# Designing an antibody Fv against a Kitasatospora GntR family regulator

The target is a GntR family transcriptional regulator from Kitasatospora, possibly just one domain of it. The site centres on a loop rich in charged residues, together with neighbouring helices.

Target sequence: MNRKNDEERAPYRKAADAMRQDIADGRLKAGDKLPALSEIEKRFGIANMTARSAVRVLREEGLVYAVQGVGTFVRAKAQPEPADEKAEAGGETIEVSAADLAKITDLVTGLAAQLQQLQEQQEQFRQQLAQFERNAR

Starting Fv: VH: QVQLKESGPGLVAPSQSLSITCTVSGFPLFLLRVHWVRQPPGKGLEWLGIIYAGGDTDYDSALMSRLSISKDNSKSQVFLKMNSLQSTDTAMYYCASQGNEPYSPIPYWGQGTLVTVSA VL: DVLMTQTPLSLPVSLGDQASISCRSSQIIDPSYPYNILEWYLQKPGQSPKLLIYKASNRYSGVPDRFSGSGSGTDFTLKISGVEAEDLGVYYCFQLTPNTGTFGGGTQLEIK

Backbone model:
Amino acid sequence: MNRKNDEERAPYRKAADAMRQDIADGRLKAGDKLPALSEIEKRFGIANMTARSAVRVLREEGLVYAVQGVGTFVRAKAQPEPADEKAEAGGETIEVSAADLAKITDLVTGLAAQLQQLQEQQEQFRQQLAQFERNAR
Amino acid sequence: QVQLKESGPGLVAPSQSLSITCTVSGFPLFLLRVHWVRQPPGKGLEWLGIIYAGGDTDYDSALMSRLSISKDNSKSQVFLKMNSLQSTDTAMYYCASQGNEPYSPIPYWGQGTLVTVSA
Amino acid sequence: DVLMTQTPLSLPVSLGDQASISCRSSQIIDPSYPYNILEWYLQKPGQSPKLLIYKASNRYSGVPDRFSGSGSGTDFTLKISGVEAEDLGVYYCFQLTPNTGTFGGGTQLEIK
Repeated sequence: MNRKNDEERAPYRKAADAMRQDIADGRLKAGDKLPALSEIEKRFGIANMTARSAVRVLREEGLVYAVQGVGTFVRAKAQPEPADEKAEAGGETIEVSAADLAKITDLVTGLAAQLQQLQEQQEQFRQQLAQFERNAR
Repeated sequence: QVQLKESGPGLVAPSQSLSITCTVSGFPLFLLRVHWVRQPPGKGLEWLGIIYAGGDTDYDSALMSRLSISKDNSKSQVFLKMNSLQSTDTAMYYCASQGNEPYSPIPYWGQGTLVTVSA
Repeated sequence: DVLMTQTPLSLPVSLGDQASISCRSSQIIDPSYPYNILEWYLQKPGQSPKLLIYKASNRYSGVPDRFSGSGSGTDFTLKISGVEAEDLGVYYCFQLTPNTGTFGGGTQLEIK
């Protein structure tokens, strides 16, 4: 009951409203990664905790979901469940579609490959620095 | 790194349908946006449409009534279908990939596949 | 749809000259928005397009520093300082905002 119009909205609500509109306008599509918190901070001129609160609002509304260690993604609206998922629907069983498992597997595989590539690049750079330091002596 | 390769029918009769497959390798398709672009012989590039990482699509407004883009993430394939072909649809057809991360460019293109629509 | 008017259609140059290519959009394009696209490509005969510039002004990896992009709003420019023989071909600008993409008509860079 504290509304004096949009001018008095909490900064995190204004940021959430703008990003919600970006999703509604199709500027952020299902499956897209949200901008990092630092980019959200810069866009809206807000602190880190305020940016986190804005993303939490979107997550609580079901518009985005987090993947630990990867980022936050816009939630898909209209993906059909595979028919074989119904055969797995039992009392205490966790229902995960074959399509969802394939997506998770592909994501993990891609991330592992990227991580391996970055680690190789980092090791090559470390070796180059060590060689440079020896030669500079 | 992402690699794309188009496979199409080569020669197609007018009024028939075109189907082209873009096979993506080196990166998971469900993390990519994929564009379709064509180029009539001796002419410029024409954007046809996009399939987003989440499976939504957008199309060129003039062609949208004849176009359909779909994909199968498990096979790493993107499909372009175009109905009611005419000779003006003769072109080199390309697929190109964009990441689903903010500020992702479109650096990876297939070699293209020539489709000739001939009476 | 957004129209992209690219000029000139043909740009004859001598090697070592500066070349300047313009694209004007029918609507404002903000390439700093995460998924908006404003890019420049070079296509050599018989090849797929190759990305030169993204986000209007950022050179893609491996692109020589003689290529520069600039502009905002509706007016965007690609400049090539000191044109080399390997730069010859057709240049395209491209935009995506947010639902549909549009190429410019192309600019043929050729030797005088």

Residues marked HC or LC belong to the binder's heavy or light chain, and numbering runs sequentially along each chain. All structures here are predicted, and every outcome comes from scoring a modelled interface, not from measurement.

At the start, HC Arg33 and HC Asp58 form salt bridges with target Asp32 and Lys29, respectively. HC Gly54, HC Asn100 and LC Tyr35 hydrogen-bond to the target loop's backbone.

## Trial 1: HC Arg33Phe, HC Asp58Ile, LC Tyr33Thr

Combining HC Arg33Phe, HC Asp58Ile and LC Tyr33Thr is far inferior to the start by the score. The substitutions remove both salt bridges, along with a tyrosine that hydrogen-bonds to target Asp22 and rests against Arg27. The variant cannot be placed reliably, and no single change can be blamed.

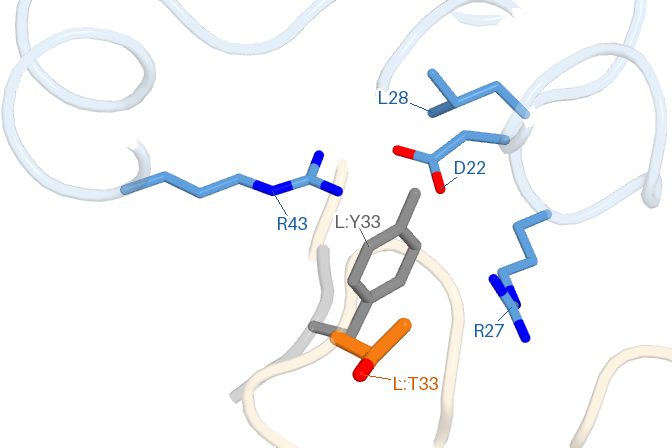
LC Tyr33Thr is overlaid on the earlier pose, with the old side chain gray, the new one orange and target Asp22, Arg27, Leu28 and Arg43 blue. Here and below, any dashes link polar atoms that lie close in one sampled model; some don't hold up in repeat predictions, and the text doesn't count them.

## Trial 2: HC Phe30Leu

HC Phe30Leu is superior by the score and becomes the best design so far. The phenylalanine in CDR-H1 has no consistent target contact, whereas leucine settles against target Val108 and Thr109. The smaller, branched side chain probably fits this helical surface more easily, adding hydrophobic contact outside the central loop.

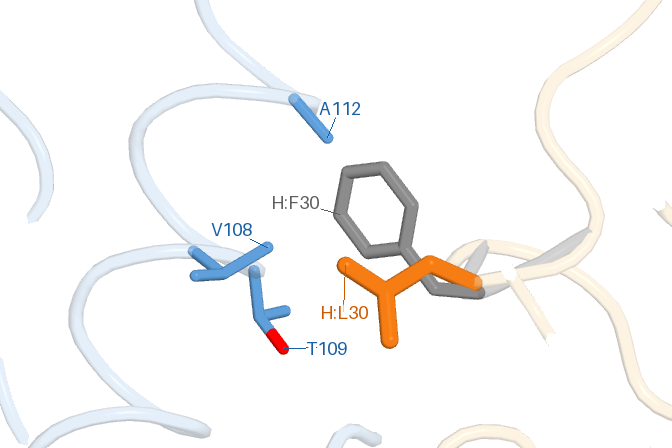
HC Phe30Leu is shown near target Val108, Thr109 and Ala112, with the old binder overlaid on the new pose.

## Trial 3: HC Phe27Leu

With HC Phe27Leu, the score is essentially unchanged, so phenylalanine stays. Either side chain lies against target Gln116, suggesting that this contact does not need an aromatic ring. HC Leu30 loses touch with target Thr109 at no evident cost.

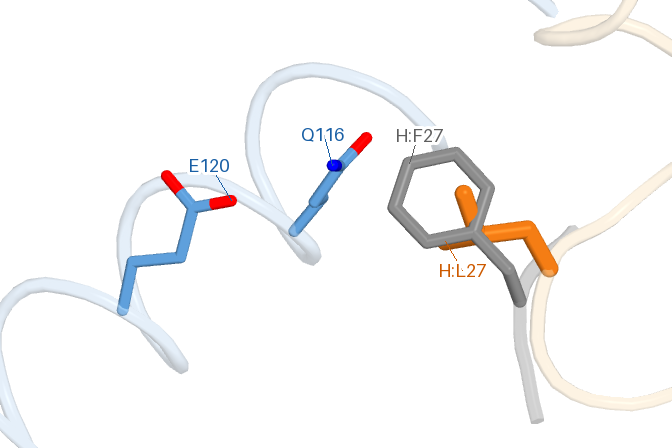
HC Phe27Leu is shown with target Gln116 and Glu120.

## Trial 4: HC Phe27Tyr, HC Tyr52Thr, HC Tyr103Leu

The set of HC Phe27Tyr, Tyr52Thr and Tyr103Leu is inferior by the score and is dropped. These positions still meet target Gln116, Lys29 and Glu39, respectively, but leucine cannot supply the hydrogen bond that HC Tyr103 makes to Glu39. HC Ala53 also leaves target Gly31. New contacts, from HC Asp56 to target Lys29 and from LC Asn99 to the backbone of target Gly26, apparently do not compensate.

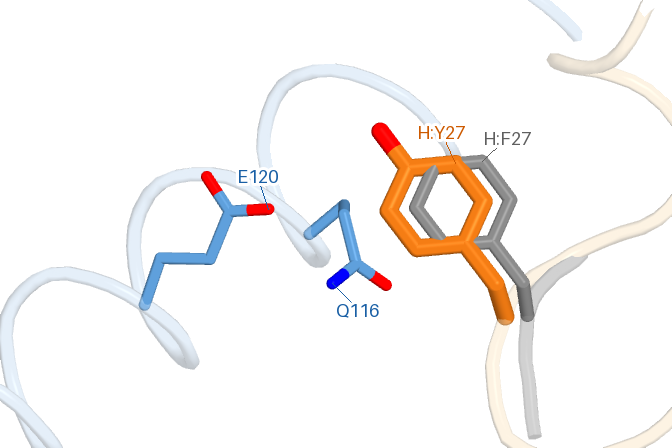
HC Phe27Tyr appears beside target Gln116 and Glu120.

## Trial 5: HC Arg33Phe

On its own, HC Arg33Phe is far inferior by the score. A neutral ring replaces the CDR-H1 charge that pairs with target Asp32, and no dependable binding arrangement emerges. The salt bridge is therefore a likely anchor, and this substitution could be enough to explain trial 1.

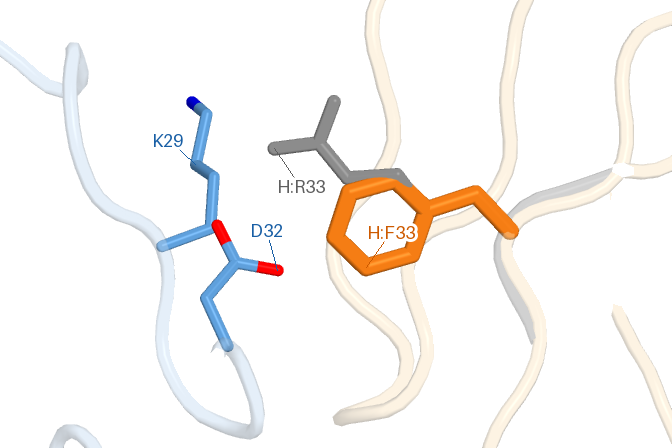
HC Arg33Phe is overlaid on the earlier pose beside target Lys29 and Asp32.

## Trial 6: HC Leu30Phe, HC Asp58Asn, HC Tyr103Gly

Together, HC Leu30Phe, Asp58Asn and Tyr103Gly are inferior by the score. The salt bridge to target Lys29 disappears, as do the tyrosine's packing and hydrogen bond with target Glu39. The binder shifts, with the restored HC Phe30 touching target Thr109 and Ala112, and HC Pro102 moving from target Lys33 and Pro35 to Leu28 and Asp32. The individual effects cannot be separated here.

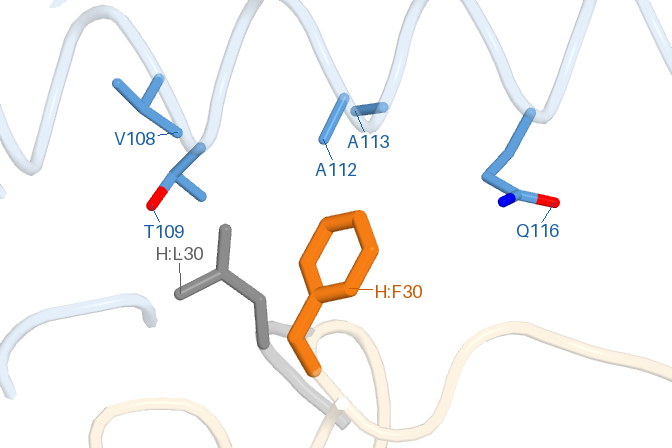
HC Leu30Phe is shown with target Val108, Thr109, Ala112, Ala113 and Gln116.

## Trial 7: HC Phe27Leu, HC Leu30Met, HC Tyr52Leu

By the score, a variant with HC Phe27Leu, Leu30Met and Tyr52Leu is far inferior. Each new side chain finds a partner: HC Leu27 at target Gln116, HC Met30 at Val108 and Ala112, and HC Leu52 at Lys29. The damage seems to lie elsewhere. HC Arg33 loses its salt bridge, HC Ala53 leaves target Gly31, and HC Gly54 loses its backbone hydrogen bond with target Ala30.

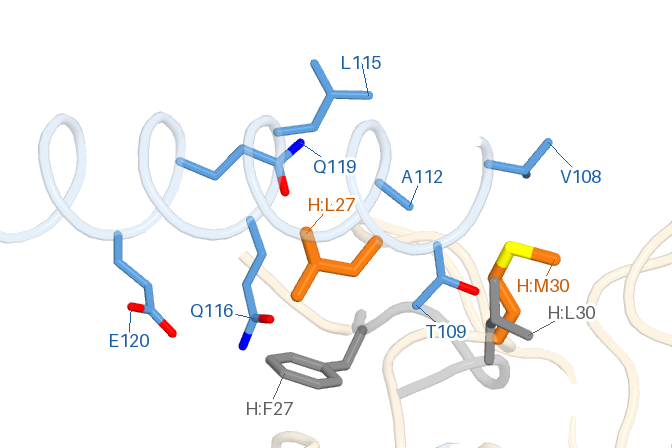
HC Leu30Met and Phe27Leu are drawn with target residues including Val108, Thr109, Ala112 and Gln116.

## Trial 8: HC Asp56Ser, HC Asp58Arg, LC Tyr33Phe

HC Asp56Ser, HC Asp58Arg and LC Tyr33Phe give a design that is far inferior by the score. Both aspartates lie near target Lys29, so removing them and adding arginine may turn attraction into repulsion. LC Phe33 also lacks a hydroxyl to offer target Asp22. Neither explanation can be checked, because the variant's placement is uncertain.

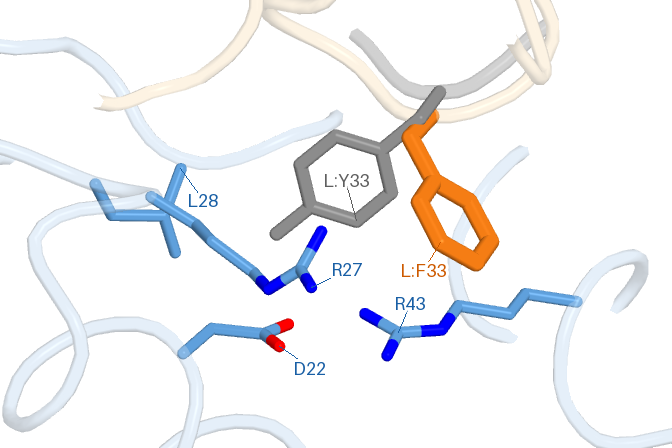
LC Tyr33Phe is overlaid on the earlier pose near target Asp22, Arg27, Leu28 and Arg43.

## Trial 9: HC Asp58Asn

HC Asp58Asn alone scores about level with the best design so far and is not adopted. The neutral amide only grazes target Lys29, so this salt bridge appears dispensable. That points to the other substitutions in trial 6, or their combination with this one, as the source of that decline.

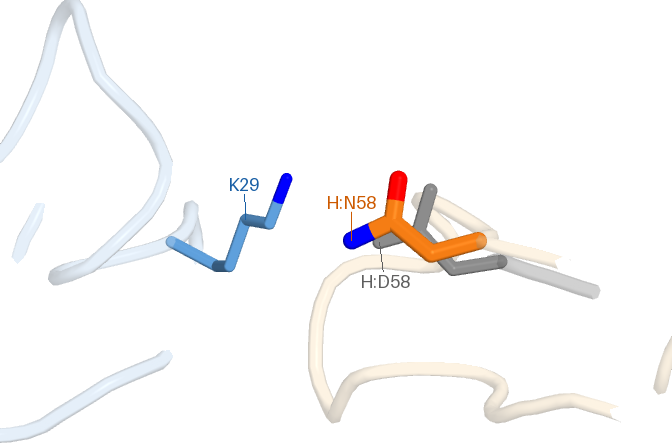
HC Asp58Asn is shown next to target Lys29.

## Trial 10: HC Ala53Val, HC Gly54Arg, HC Asp56Tyr

Enlarging CDR-H2 with HC Ala53Val, Gly54Arg and Asp56Tyr is far inferior by the score. Valine still meets target Gly31, while tyrosine merely brushes Ala30. Arginine lies against target Ala30 and Thr105 but lacks glycine's backbone hydrogen bond to Ala30. Small residues probably let the two backbones approach closely, although no substitution is isolated here.

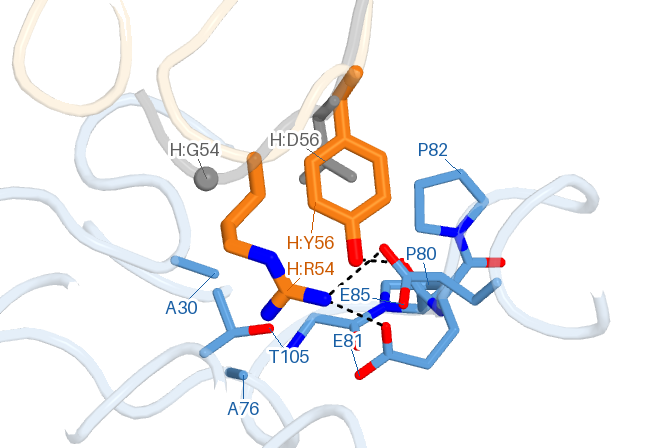
HC Gly54Arg and Asp56Tyr are drawn with target residues including Ala30, Ala76, Glu81 and Thr105.

## Trial 11: HC Pro102Leu

HC Pro102Leu proves far inferior by the score. Proline in CDR-H3 nestles against target Lys33, Leu34 and Pro35, while leucine keeps Pro35 and reaches Leu28 instead. The light chain gains contacts with target Arg43 and Asp22, but LC Tyr35 loses its hold on target Asp32 and the Lys33 backbone. Proline's compact, rigid ring plausibly sets the fit for its neighbours too.

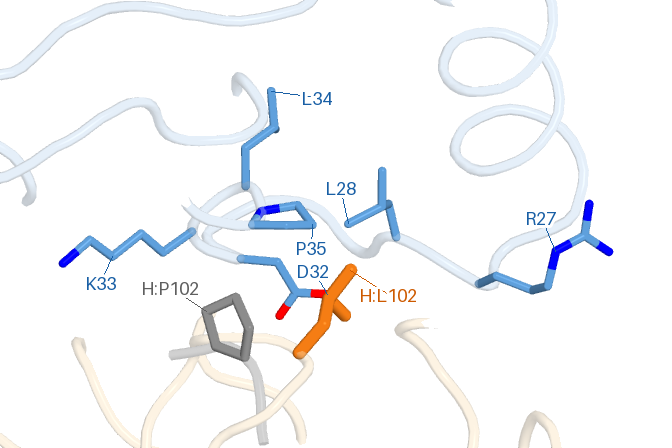
HC Pro102Leu appears with target Arg27, Leu28 and Asp32 through Pro35.

## Trial 12: HC Ala53Leu

The single substitution HC Ala53Leu is far inferior by the score. Leucine touches target Gly31 just as alanine does, but the hydrogen bonds from HC Gly54 and LC Tyr35 to the target backbone are lost. The added bulk likely holds the loop too far away, which agrees with trial 10.

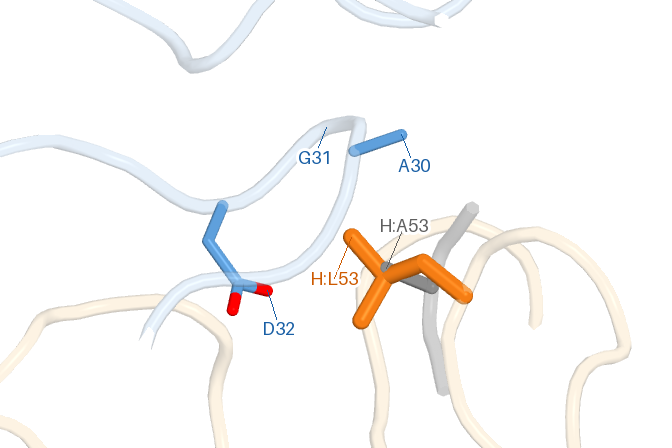
HC Ala53Leu is shown with target Ala30, Gly31 and Asp32.

## Trial 13: HC Tyr52Leu

Taken alone, HC Tyr52Leu is far inferior by the score. Contact with target Lys29 survives, yet the binder shifts, and HC Arg33, Ala53 and Gly54 lose the same interactions as in trial 7. This substitution could thus account for that result. A flat aromatic ring against the lysine may help seat the whole loop in a way that leucine cannot.

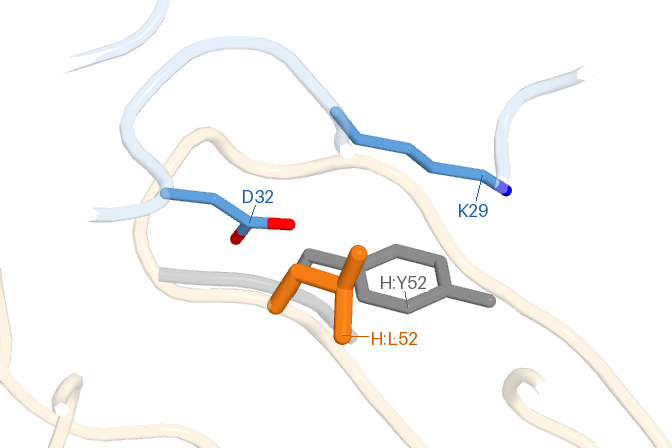
HC Tyr52Leu appears beside target Lys29 and Asp32.

## Trial 14: HC Pro28Leu

HC Pro28Leu leaves the score about where it is, and proline is retained. A marginal contact with target Gln116 gives way to packing against Ala112, and HC Glu101 gains a salt bridge with target Lys33. Losses at target Thr109 and Gly31 may offset these gains.

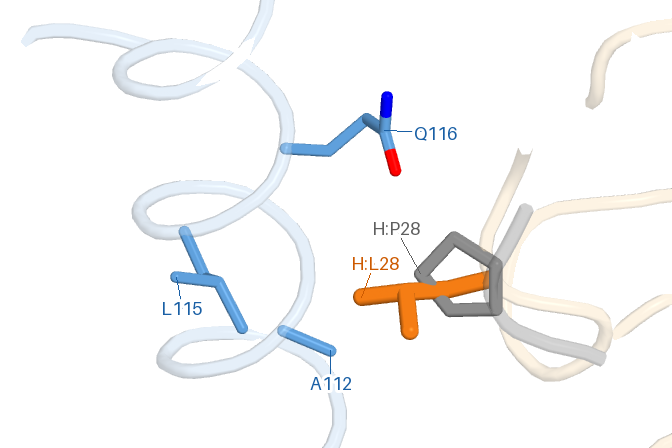
HC Pro28Leu is shown with target Ala112, Leu115 and Gln116.

## Trial 15: HC Pro102Lys

By the score, HC Pro102Lys is far inferior. The prediction does not settle on a trustworthy complex, so the new contacts are unknown. Positive charge near target Lys33 may hurt, but neutral leucine also fares badly, making the loss of proline's shape the likelier shared cause.

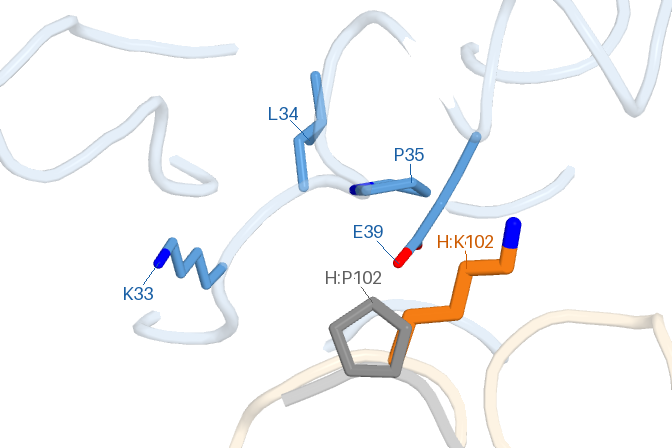
HC Pro102Lys is shown with target Lys33, Leu34, Pro35 and Glu39.

## Trial 16: HC Leu31Phe, LC Ser32Thr, LC Tyr35Phe

The combination of HC Leu31Phe, LC Ser32Thr and LC Tyr35Phe is superior by the score and is carried forward as the best design so far. HC Phe31 keeps leucine's contacts with target Ala112 and Ala113 and also reaches Phe73. LC Thr32 skims target Arg43, where serine has no lasting contact. LC Phe35 stays against target Leu28 and Asp32 but gives up the hydrogen bond to the Lys33 backbone.

Elsewhere, HC Arg33 adds a hydrogen bond to the backbone of target Arg27, HC Asn100 meets target Asp32, and HC Glu101 pairs with target Lys33. HC Leu30 leaves target Val108 and Thr109, and LC Pro34 leaves target Pro35. Fuller hydrophobic packing by HC Phe31 is a plausible contributor, but the gain belongs to the set.

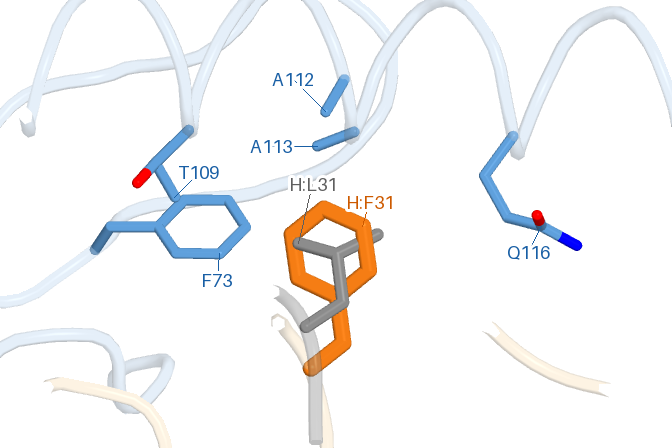
HC Leu31Phe is shown with target Phe73, Thr109, Ala112, Ala113 and Gln116.

## Trial 17: HC Phe31Lys

HC Phe31Lys is inferior by the score, so phenylalanine stays. Lysine makes no stable contact in place of the ring's packing against target Phe73, Ala112 and Ala113. HC Arg33 also loses its added backbone hydrogen bond, although LC Tyr33 regains target Asp22. This nonpolar patch seems to suit leucine or phenylalanine better than a charged side chain.

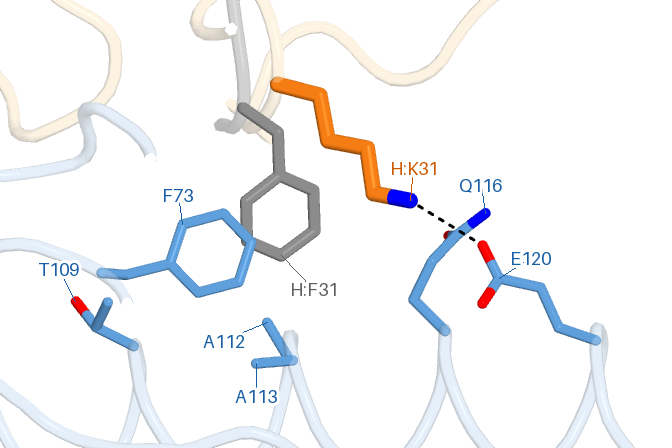
HC Phe31Lys is drawn with target residues including Phe73, Ala112 and Ala113.

## The resulting design and what the predictions favor

The overall best design comes from trial 16. It carries HC Phe30Leu, HC Leu31Phe, LC Ser32Thr and LC Tyr35Phe, is superior to the start by the score, and has a confidently predicted interface.

Final Fv: VH: QVQLKESGPGLVAPSQSLSITCTVSGFPLLFLRVHWVRQPPGKGLEWLGIIYAGGDTDYDSALMSRLSISKDNSKSQVFLKMNSLQSTDTAMYYCASQGNEPYSPIPYWGQGTLVTVSA VL: DVLMTQTPLSLPVSLGDQASISCRSSQIIDPTYPFNILEWYLQKPGQSPKLLIYKASNRYSGVPDRFSGSGSGTDFTLKISGVEAEDLGVYYCFQLTPNTGTFGGGTQLEIK

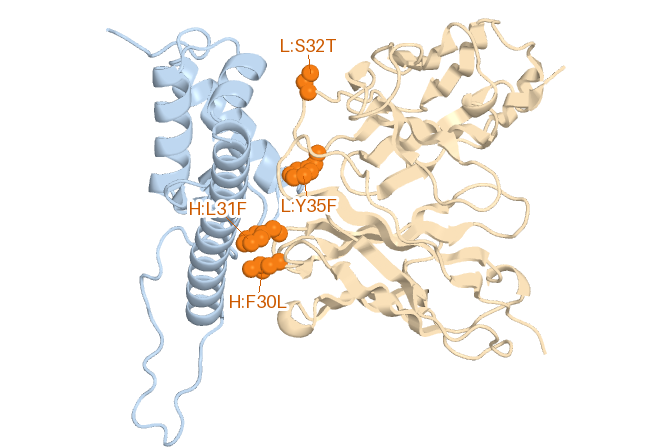
The final complex is shown with the target pale blue, the binder pale orange and side chains that differ from the start as orange spheres.

The predictions favor a close fit to the target loop from Gly26 to Pro35. Its clearest supports are positively charged HC Arg33 opposite target Asp32, aromatic HC Tyr52 against target Lys29, small HC Ala53 at target Gly31, and rigid HC Pro102 along target Lys33 to Pro35. HC Gly54 and Asn100 supply backbone hydrogen bonds. Keeping HC Gly54, HC Tyr103 and LC Tyr33 looks prudent, though they are changed only in combinations.

Beside the loop, the models favor a hydrophobic residue at HC 31, with phenylalanine spanning target Phe73, Ala112 and Ala113. Leucine is preferred to phenylalanine at HC 30 in the starting background, although its contacts do not persist. There is some freedom at HC 27 and 28, which accept leucine, and at HC 58, which accepts asparagine.

For predicted binding, avoid bulk around HC 53 and 54, lysine at HC 31, and replacements that sacrifice the charge of HC Arg33, the ring of HC Tyr52 or the shape of HC Pro102. A substitution can keep its own contact and still cost its neighbours their hold on the loop.